The starting design was a 79-residue helical minibinder that lay against its target, a nucleic acid-binding protein or possibly one domain of it, mainly along its third helix.

Target: MHASAVGLAPVAPRGSSPPVSSERGVSTLQRMARYAIDAPTLLHLVDAGLSVHPGHQLVAPRSIHSAALELLLREVRLGARSEKEALERHDRMTELKMRLLGDRVSRRTAWQIAREHDWDGLRDAEYLAIARLQADALVTVDADLAARAAGITRVATVQGLLAA

Starting binder: MEELIRLLEEIIEYLRSKGFEDVEEFEAYLEEIGDDEALDKVFGRRKIVELAEEDGNYELAEEYARELIKYIKEYFKSQ

Predicted complex (target, then binder):
């Protein structure tokens, strides 16, 4: 009936069912979820020492690392973080596993999002396009981006990254 | 439509012949073995099919369903 209703059936036949004499063992494949994140959220995960559940995957636009470095630069210029700590933190951010994505389709989608909402920039739209095309949800600590996501992609919590 | 339904059934039937209940179970397998490029391509095409179907854009949904089954078949040929 519904394609999504059959998507996560836990009994994954070992390549067979009635014609095969041995039943495939109970599937141990856990539900995998992909989450898009933005630079403030990447910084938050590293600052708080939070570990993404190994059954989930992070995705982001390729520009996220330079955007994260810009956030750290601002904190240094405002006196909120030492230069040594900022650069060490960025190193840990680049070590965090995630898929860095972005192609012609996602950029066209970002353009369409920005045009449909009459936004004056593409930065937020790029994250929303990646979330829409390549993730189950967006996770962001940026309330403005979360508000912009309404009607474009689902927004999940940081706790969703940490739990199965 | 009729063609989209046929394509979705073909995808599921092919995957079942390889031991997977559906596309999402195949995606979980790809994640487990660390085949991130394949996961990106399978996940992304499935998302576009679902989004296009939700929007009633059956022509686009059919296009990406064909791309999805094509990619999955090529994946198993290269194994």

From helix 3, Asp40 formed salt bridges with target Arg34 and Arg99, both on strands, and a backbone hydrogen bond with target Gln134. A turn away, Phe43 rested on target Met32, Arg34 and Gln134 through Asp136. Binder Asp36, Leu39, Lys47 and Leu51 extended this face, while Glu31 and Glu32 on helix 2 met target Met32 and Leu29, respectively.

All structures and effects here were computed, and none was measured by experiment. Each mutant was built on and compared with the template, meaning the best design so far.

## Mutant 1: G19W and K47V

I'd call G19W with K47V a heavy loser for predicted binding. Binder Lys47 had lain against target Leu133 and hydrogen-bonded to the backbone of target Ala135, while Gly19, in a binder loop, had no lasting contact. The mutant could not be placed reliably. Valine lacks lysine's reach and amino group, and tryptophan may have strained the loop, so either swap could be responsible.

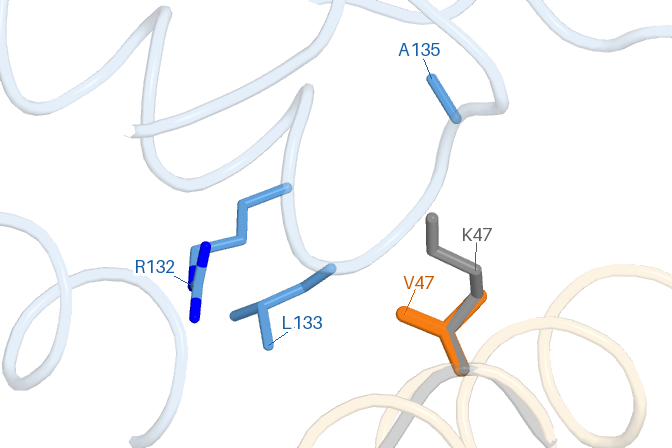
K47V overlaid on the earlier pose, with the old side chain gray, the new one orange and target Arg132, Leu133 and Ala135 blue. Each close-up shows one of several predicted models, with close polar atoms joined by dashes; a bond that most other predictions lack is treated as absent in the text.

## Mutant 2: R45L

Taken alone, R45L was predicted to bind more tightly than the template. Neither arginine nor leucine at this helix 3 position kept hold of the target, so direct contacts don't explain the gain, though the binder did shift. R45L went into the template.

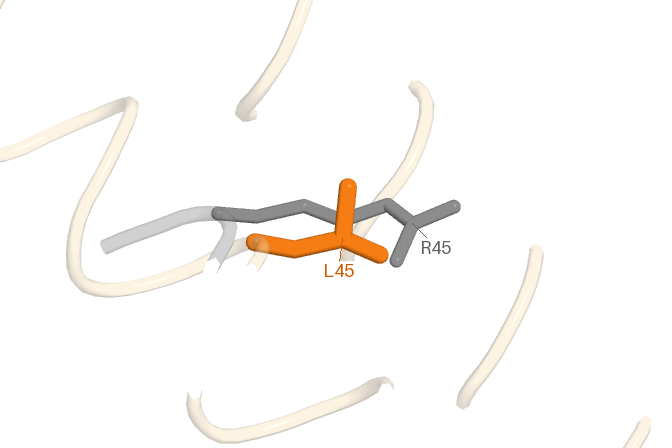
R45L, with no target residue near enough to be drawn.

## Mutant 3: G44Q and E53Y

The computed effect of G44Q with E53Y was stronger binding. On helix 3, Gly44 had only grazed target Leu133 and Gln134, whereas Gln44 hydrogen-bonded to target Asp103 and leaned on Val105 nearby. Tyr53 gave up the contact Glu53 had with target His2. As the binder moved, its Asp40 picked up target Leu101 and its Phe43 left target Asp136.

I suspect glutamine helped by spanning a gap with a polar tip, but the swaps were not separated. Both were carried forward.

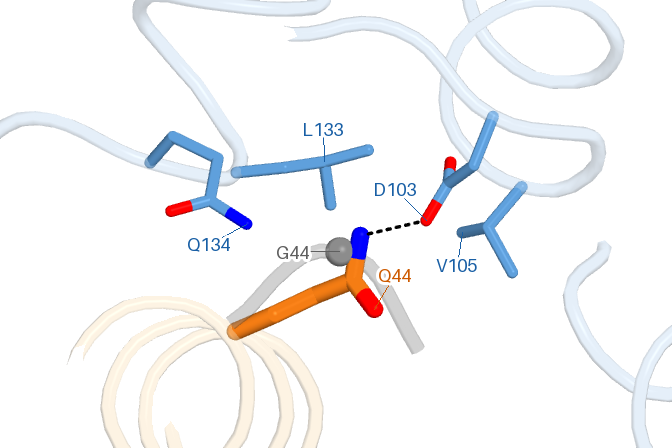
G44Q beside target Asp103, Val105, Leu133 and Gln134.

## Mutant 4: F43T

F43T was a loser for predicted binding, by a wide margin. Binder Phe43 had nestled against target Arg34, Gln134 and Ala135, and with threonine no dependable pose emerged. A small, branched, polar side chain probably cannot cover the surface that the broad ring did.

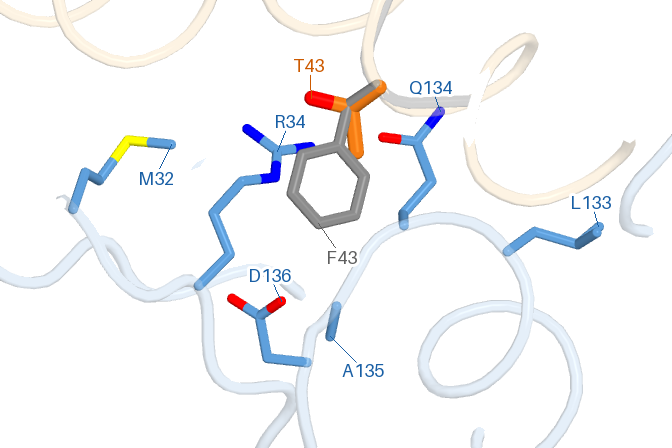
F43T overlaid on the earlier pose, among target Met32, Arg34 and Leu133 through Asp136.

## Mutant 5: D40W and E63T

The mutant with D40W and E63T was expected to bind far less tightly than the template. Binder Asp40 had paired with target Arg34 and Arg99, while Glu63 on helix 4 had no regular partner. No convincing complex formed. The likelier culprit is tryptophan, which put neutral bulk where a compact acid had met positive charges.

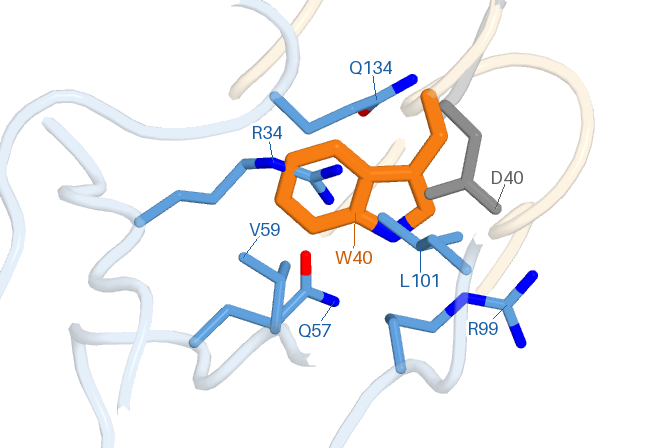
D40W overlaid on the earlier pose, near target Arg34, Gln57, Arg99, Leu101 and Gln134.

## Mutant 6: L60I and Y64E

With L60I and Y64E, modelled binding became neither stronger nor weaker. The pose moved, but neither helix 4 position engaged the target consistently before or after, which may be why even trading a ring for an acid mattered little. The template stood.

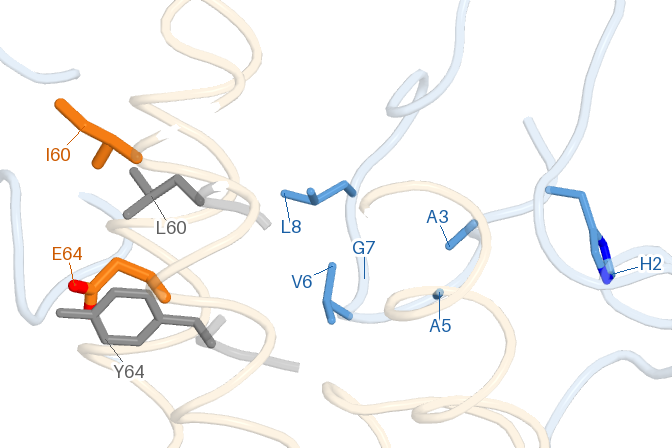
L60I and Y64E near target His2, Ala3 and Ala5 through Leu8.

## Mutant 7: E63W

I'd call E63W neutral for predicted binding. Although the binder shifted, the large indole on helix 4 found no stable partner on the target, just as the glutamate had found none. The swap was not kept.

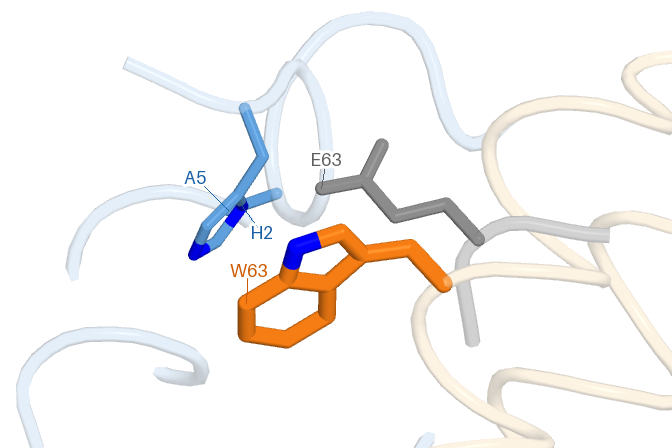
E63W near target His2 and Ala5.

## Mutant 8: D36E and L51Q

Together, D36E and L51Q were predicted to leave the binder far less tightly bound. Its Glu36 kept the packing and salt bridge with target Arg99 that Asp36 had in the template. Gln51 still lay against target Arg132 and added hydrogen bonds to it. In the altered pose, binder Asp55 also paired with that arginine, while binder Asp40 lost target Leu101.

These contacts don't readily explain so large a drop. New polar bonds may simply have failed to repay the cost of shedding water.

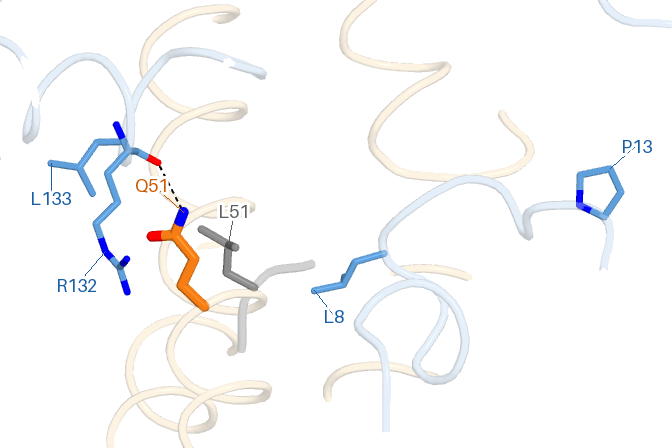
L51Q with target Leu8, Pro13, Arg132 and Leu133.

## Mutant 9: D22M and E63W

The expected effect of D22M with E63W was weaker binding. Asp22, in a binder loop, had formed a salt bridge with target Arg31. After the pose moved, Met22 had no settled contact and Trp63 rested on target His2. Since E63W alone was neutral, suspicion falls on methionine or the combination, though not necessarily on the missing salt bridge.

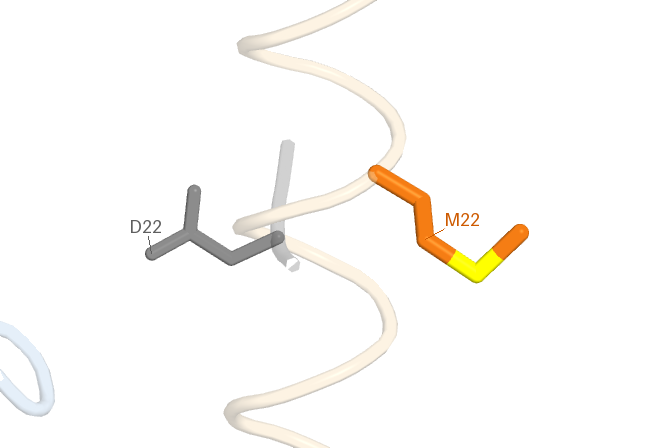
D22M with the old binder overlaid on the new pose and no target residue close enough to draw.

## Mutant 10: E25K and E54Q

E25K with E54Q came out neutral for predicted binding. On helix 2, Glu25 had brushed target Leu29, and in the shifted pose Lys25 brushed target Ser22. Binder position 54 had no firm contact either way. Charge seemed to matter little at these marginal sites, and the template stayed.

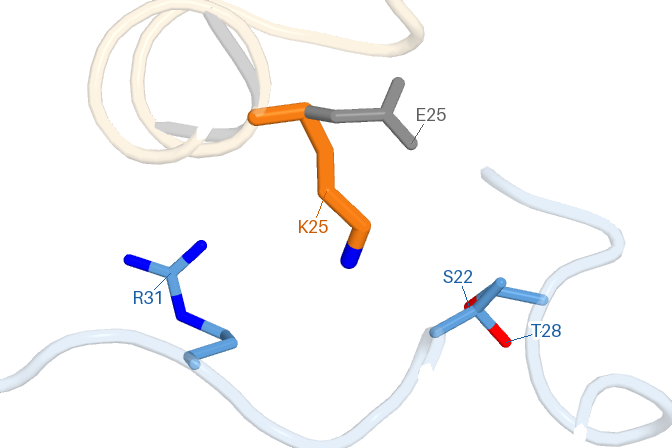
E25K near target Ser22, Thr28 and Arg31, with the old binder overlaid on the new pose.

## Mutant 11: F43R and L51E

The mutant carrying F43R and L51E was computed to bind far less tightly than the template. Binder Phe43 had covered target Arg34, Gln134 and Ala135, and Leu51 had met target Arg132. With both positions charged, the binder had no credible placement. Arg43 may have been repelled by target Arg34, though losing the ring could have been enough.

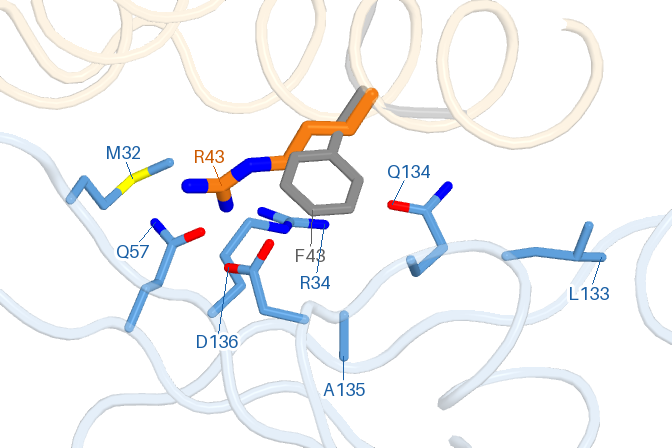
F43R overlaid on the earlier pose, among target Met32, Arg34, Gln57 and Leu133 through Asp136.

## Mutant 12: F43S and L51Q

F43S with L51Q made predicted binding much weaker. The same hydrophobic side chains, facing target Arg34 and Arg132, now became polar but uncharged, and again the pose was unresolved. Serine presumably left the ring's site empty, as I inferred for threonine, although L51Q may have contributed.

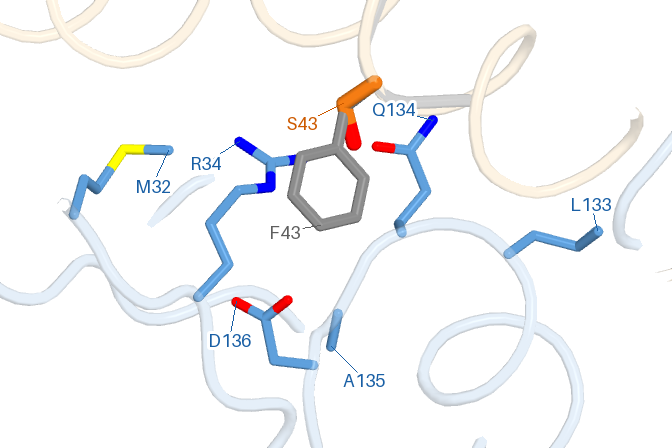
F43S overlaid on the earlier pose, among target Met32, Arg34 and Leu133 through Asp136.

## Mutant 13: V23G and L51V

I'd call V23G with L51V a loser for modelled binding. Val51 kept leucine's contact with target Arg132, and Gly23 skimmed target Pro10 where Val23 had held nothing. The binder moved, bringing its Gln44 against target Gln134 and its Asp55 into a salt bridge with target Arg132. The contacts don't account for the loss. Perhaps glycine loosened helix 2, or valine suited helix 3 less well than leucine.

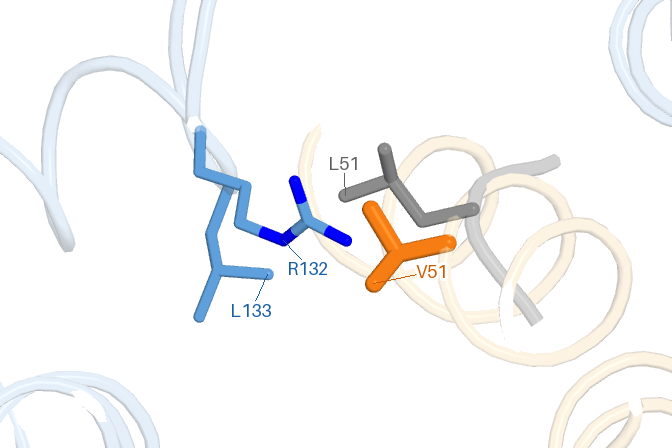
L51V beside target Arg132 and Leu133, with the old binder overlaid on the new pose.

## Mutant 14: D36W and F43T

With D36W and F43T, the binder was expected to hold far less tightly. Its Trp36 still lay on target Arg99 but lost aspartate's salt bridge. Of the ring's target partners, Thr43 retained Gln134 and lost Arg34 and Ala135. The changed pose also put binder Arg46 near target Arg31, like charge against like. F43T had been very costly alone, so tryptophan's share is unclear.

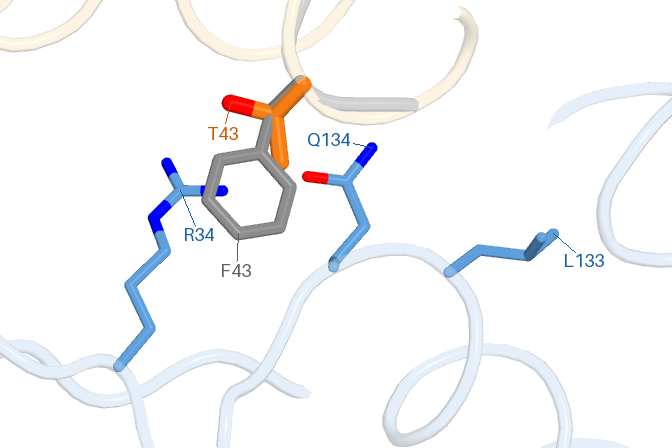
F43T beside target Arg34, Leu133 and Gln134, with the old binder overlaid on the new pose.

## Mutant 15: D22S and E63R

The computed effect of D22S with E63R was essentially unchanged binding. Ser22 lost the salt bridge to target Arg31, and binder position 63 remained unengaged. Meanwhile, binder Val23 and Arg46 settled onto target Leu8. The bridge therefore looked dispensable, or at least replaceable. Neither swap was kept.

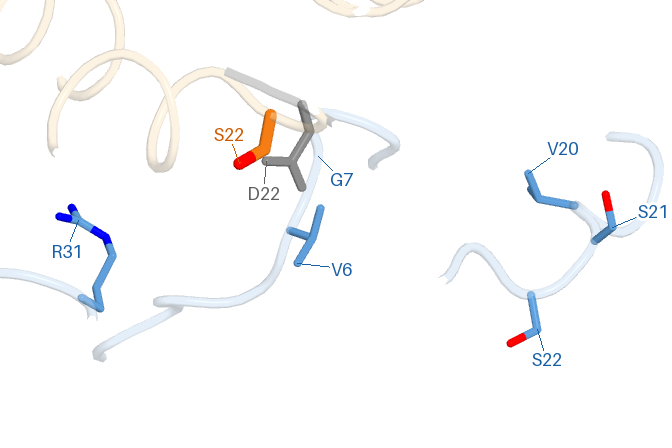
D22S with target Val6, Gly7, Val20 through Ser22, and Arg31.

## Mutant 16: E31F and E32Q

I'd call E31F with E32Q a big winner for predicted binding. On helix 2, Glu31 had rested on target Met32. As the pose adjusted, Phe31 kept that contact and reached target Gly55 and Gln57 too. Binder position 32 only grazed target Leu29, before and after.

An aromatic ring plausibly suits this uncharged patch better than a carboxylate, though removing the neighboring charge may also have helped. Both swaps entered the template.

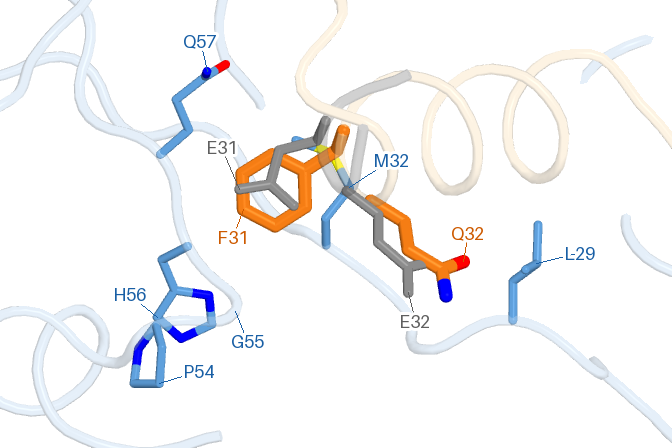
E31F and E32Q with target Leu29, Met32 and Pro54 through Gln57.

## Mutant 17: A28E

Taken alone, A28E was predicted to bind about as tightly as the template. Ala28 on helix 2 had lightly touched target Gln30 and Met32, and in a shifted pose Glu28 hydrogen-bonded to that methionine's backbone. The bond may have merely replaced one to water, and the template was unchanged.

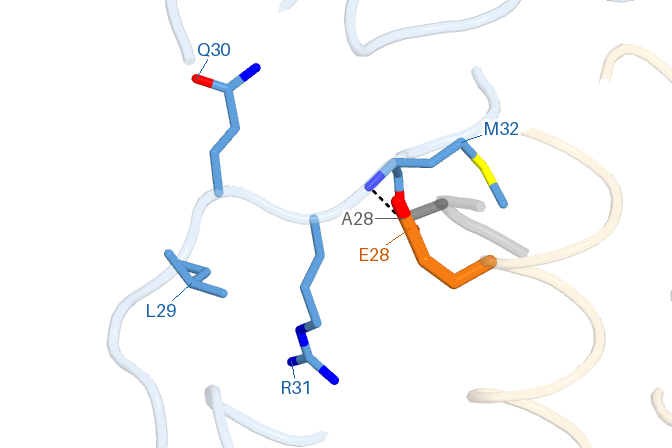
A28E beside target Leu29, Gln30, Arg31 and Met32.

## Mutant 18: F31I and D40N

The expected effect of F31I with D40N was much weaker binding. Ile31 held target Met32 and Gln57 but lost Gly55. Asn40 hydrogen-bonded to target Arg34 and kept the backbone bond with target Gln134, but the salt bridges and the contact with target Leu101 were gone. As the binder moved, its Asp36 traded a hydrogen bond to target Gln57 for a salt bridge with target Arg99, and its Gln44 regained target Val105.

Asparagine nearly matches aspartate in shape, so I suspect the lost charge, though the missing ring could share the blame.

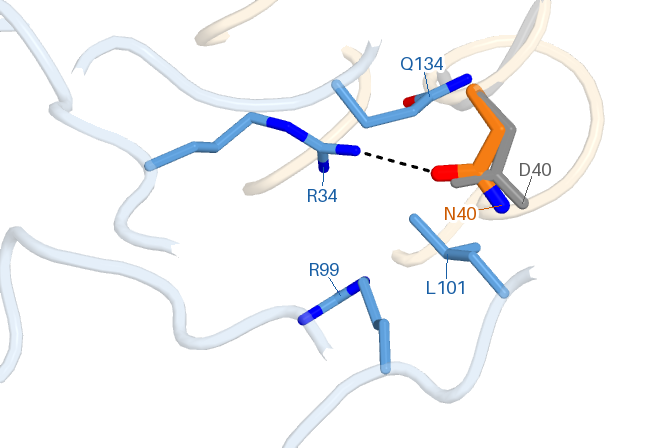
D40N among target Arg34, Arg99, Leu101 and Gln134, with the old binder overlaid on the new pose.

## The resulting design

The best design was mutant 16, carrying E31F, E32Q, G44Q, R45L and E53Y. Its predicted binding was far better than the start's, and its interface was modelled with confidence.

Final binder: MEELIRLLEEIIEYLRSKGFEDVEEFEAYLFQIGDDEALDKVFQLRKIVELAYEDGNYELAEEYARELIKYIKEYFKSQ

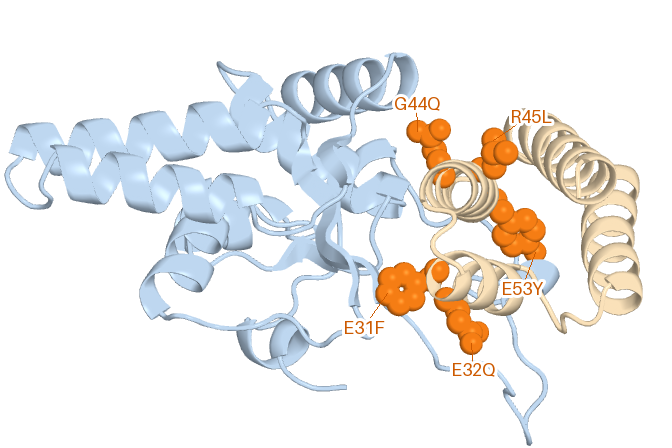
The whole final complex, with the target pale blue, the binder pale orange and side chains that differ from the start as orange spheres.

The predictions favor a binder whose helix 3 presents a compact acid at position 40 to target Arg34 and Arg99, and a phenyl ring at 43 to target Arg34 and Gln134 through Asp136. The ring has the firmer case, since its loss was tested alone. Around these, they favor keeping Asp36 by target Gln57 and Arg99, Leu39 on target Met32, Lys47 on target Leu133 and Leu51 on target Arg132, although Leu39 was never varied and the others changed only in pairs.

Paired swaps also point to glutamine at binder position 44, reaching target Asp103, and an aromatic at 31, covering target Met32, Gly55 and Gln57. Leucine was preferred to arginine at 45, for no reason visible in the contacts. The predictions argue against small polar or charged residues at 43, against removing the charge at 40, and against counting on extra hydrogen bonds or changes in helix 4 to tighten binding.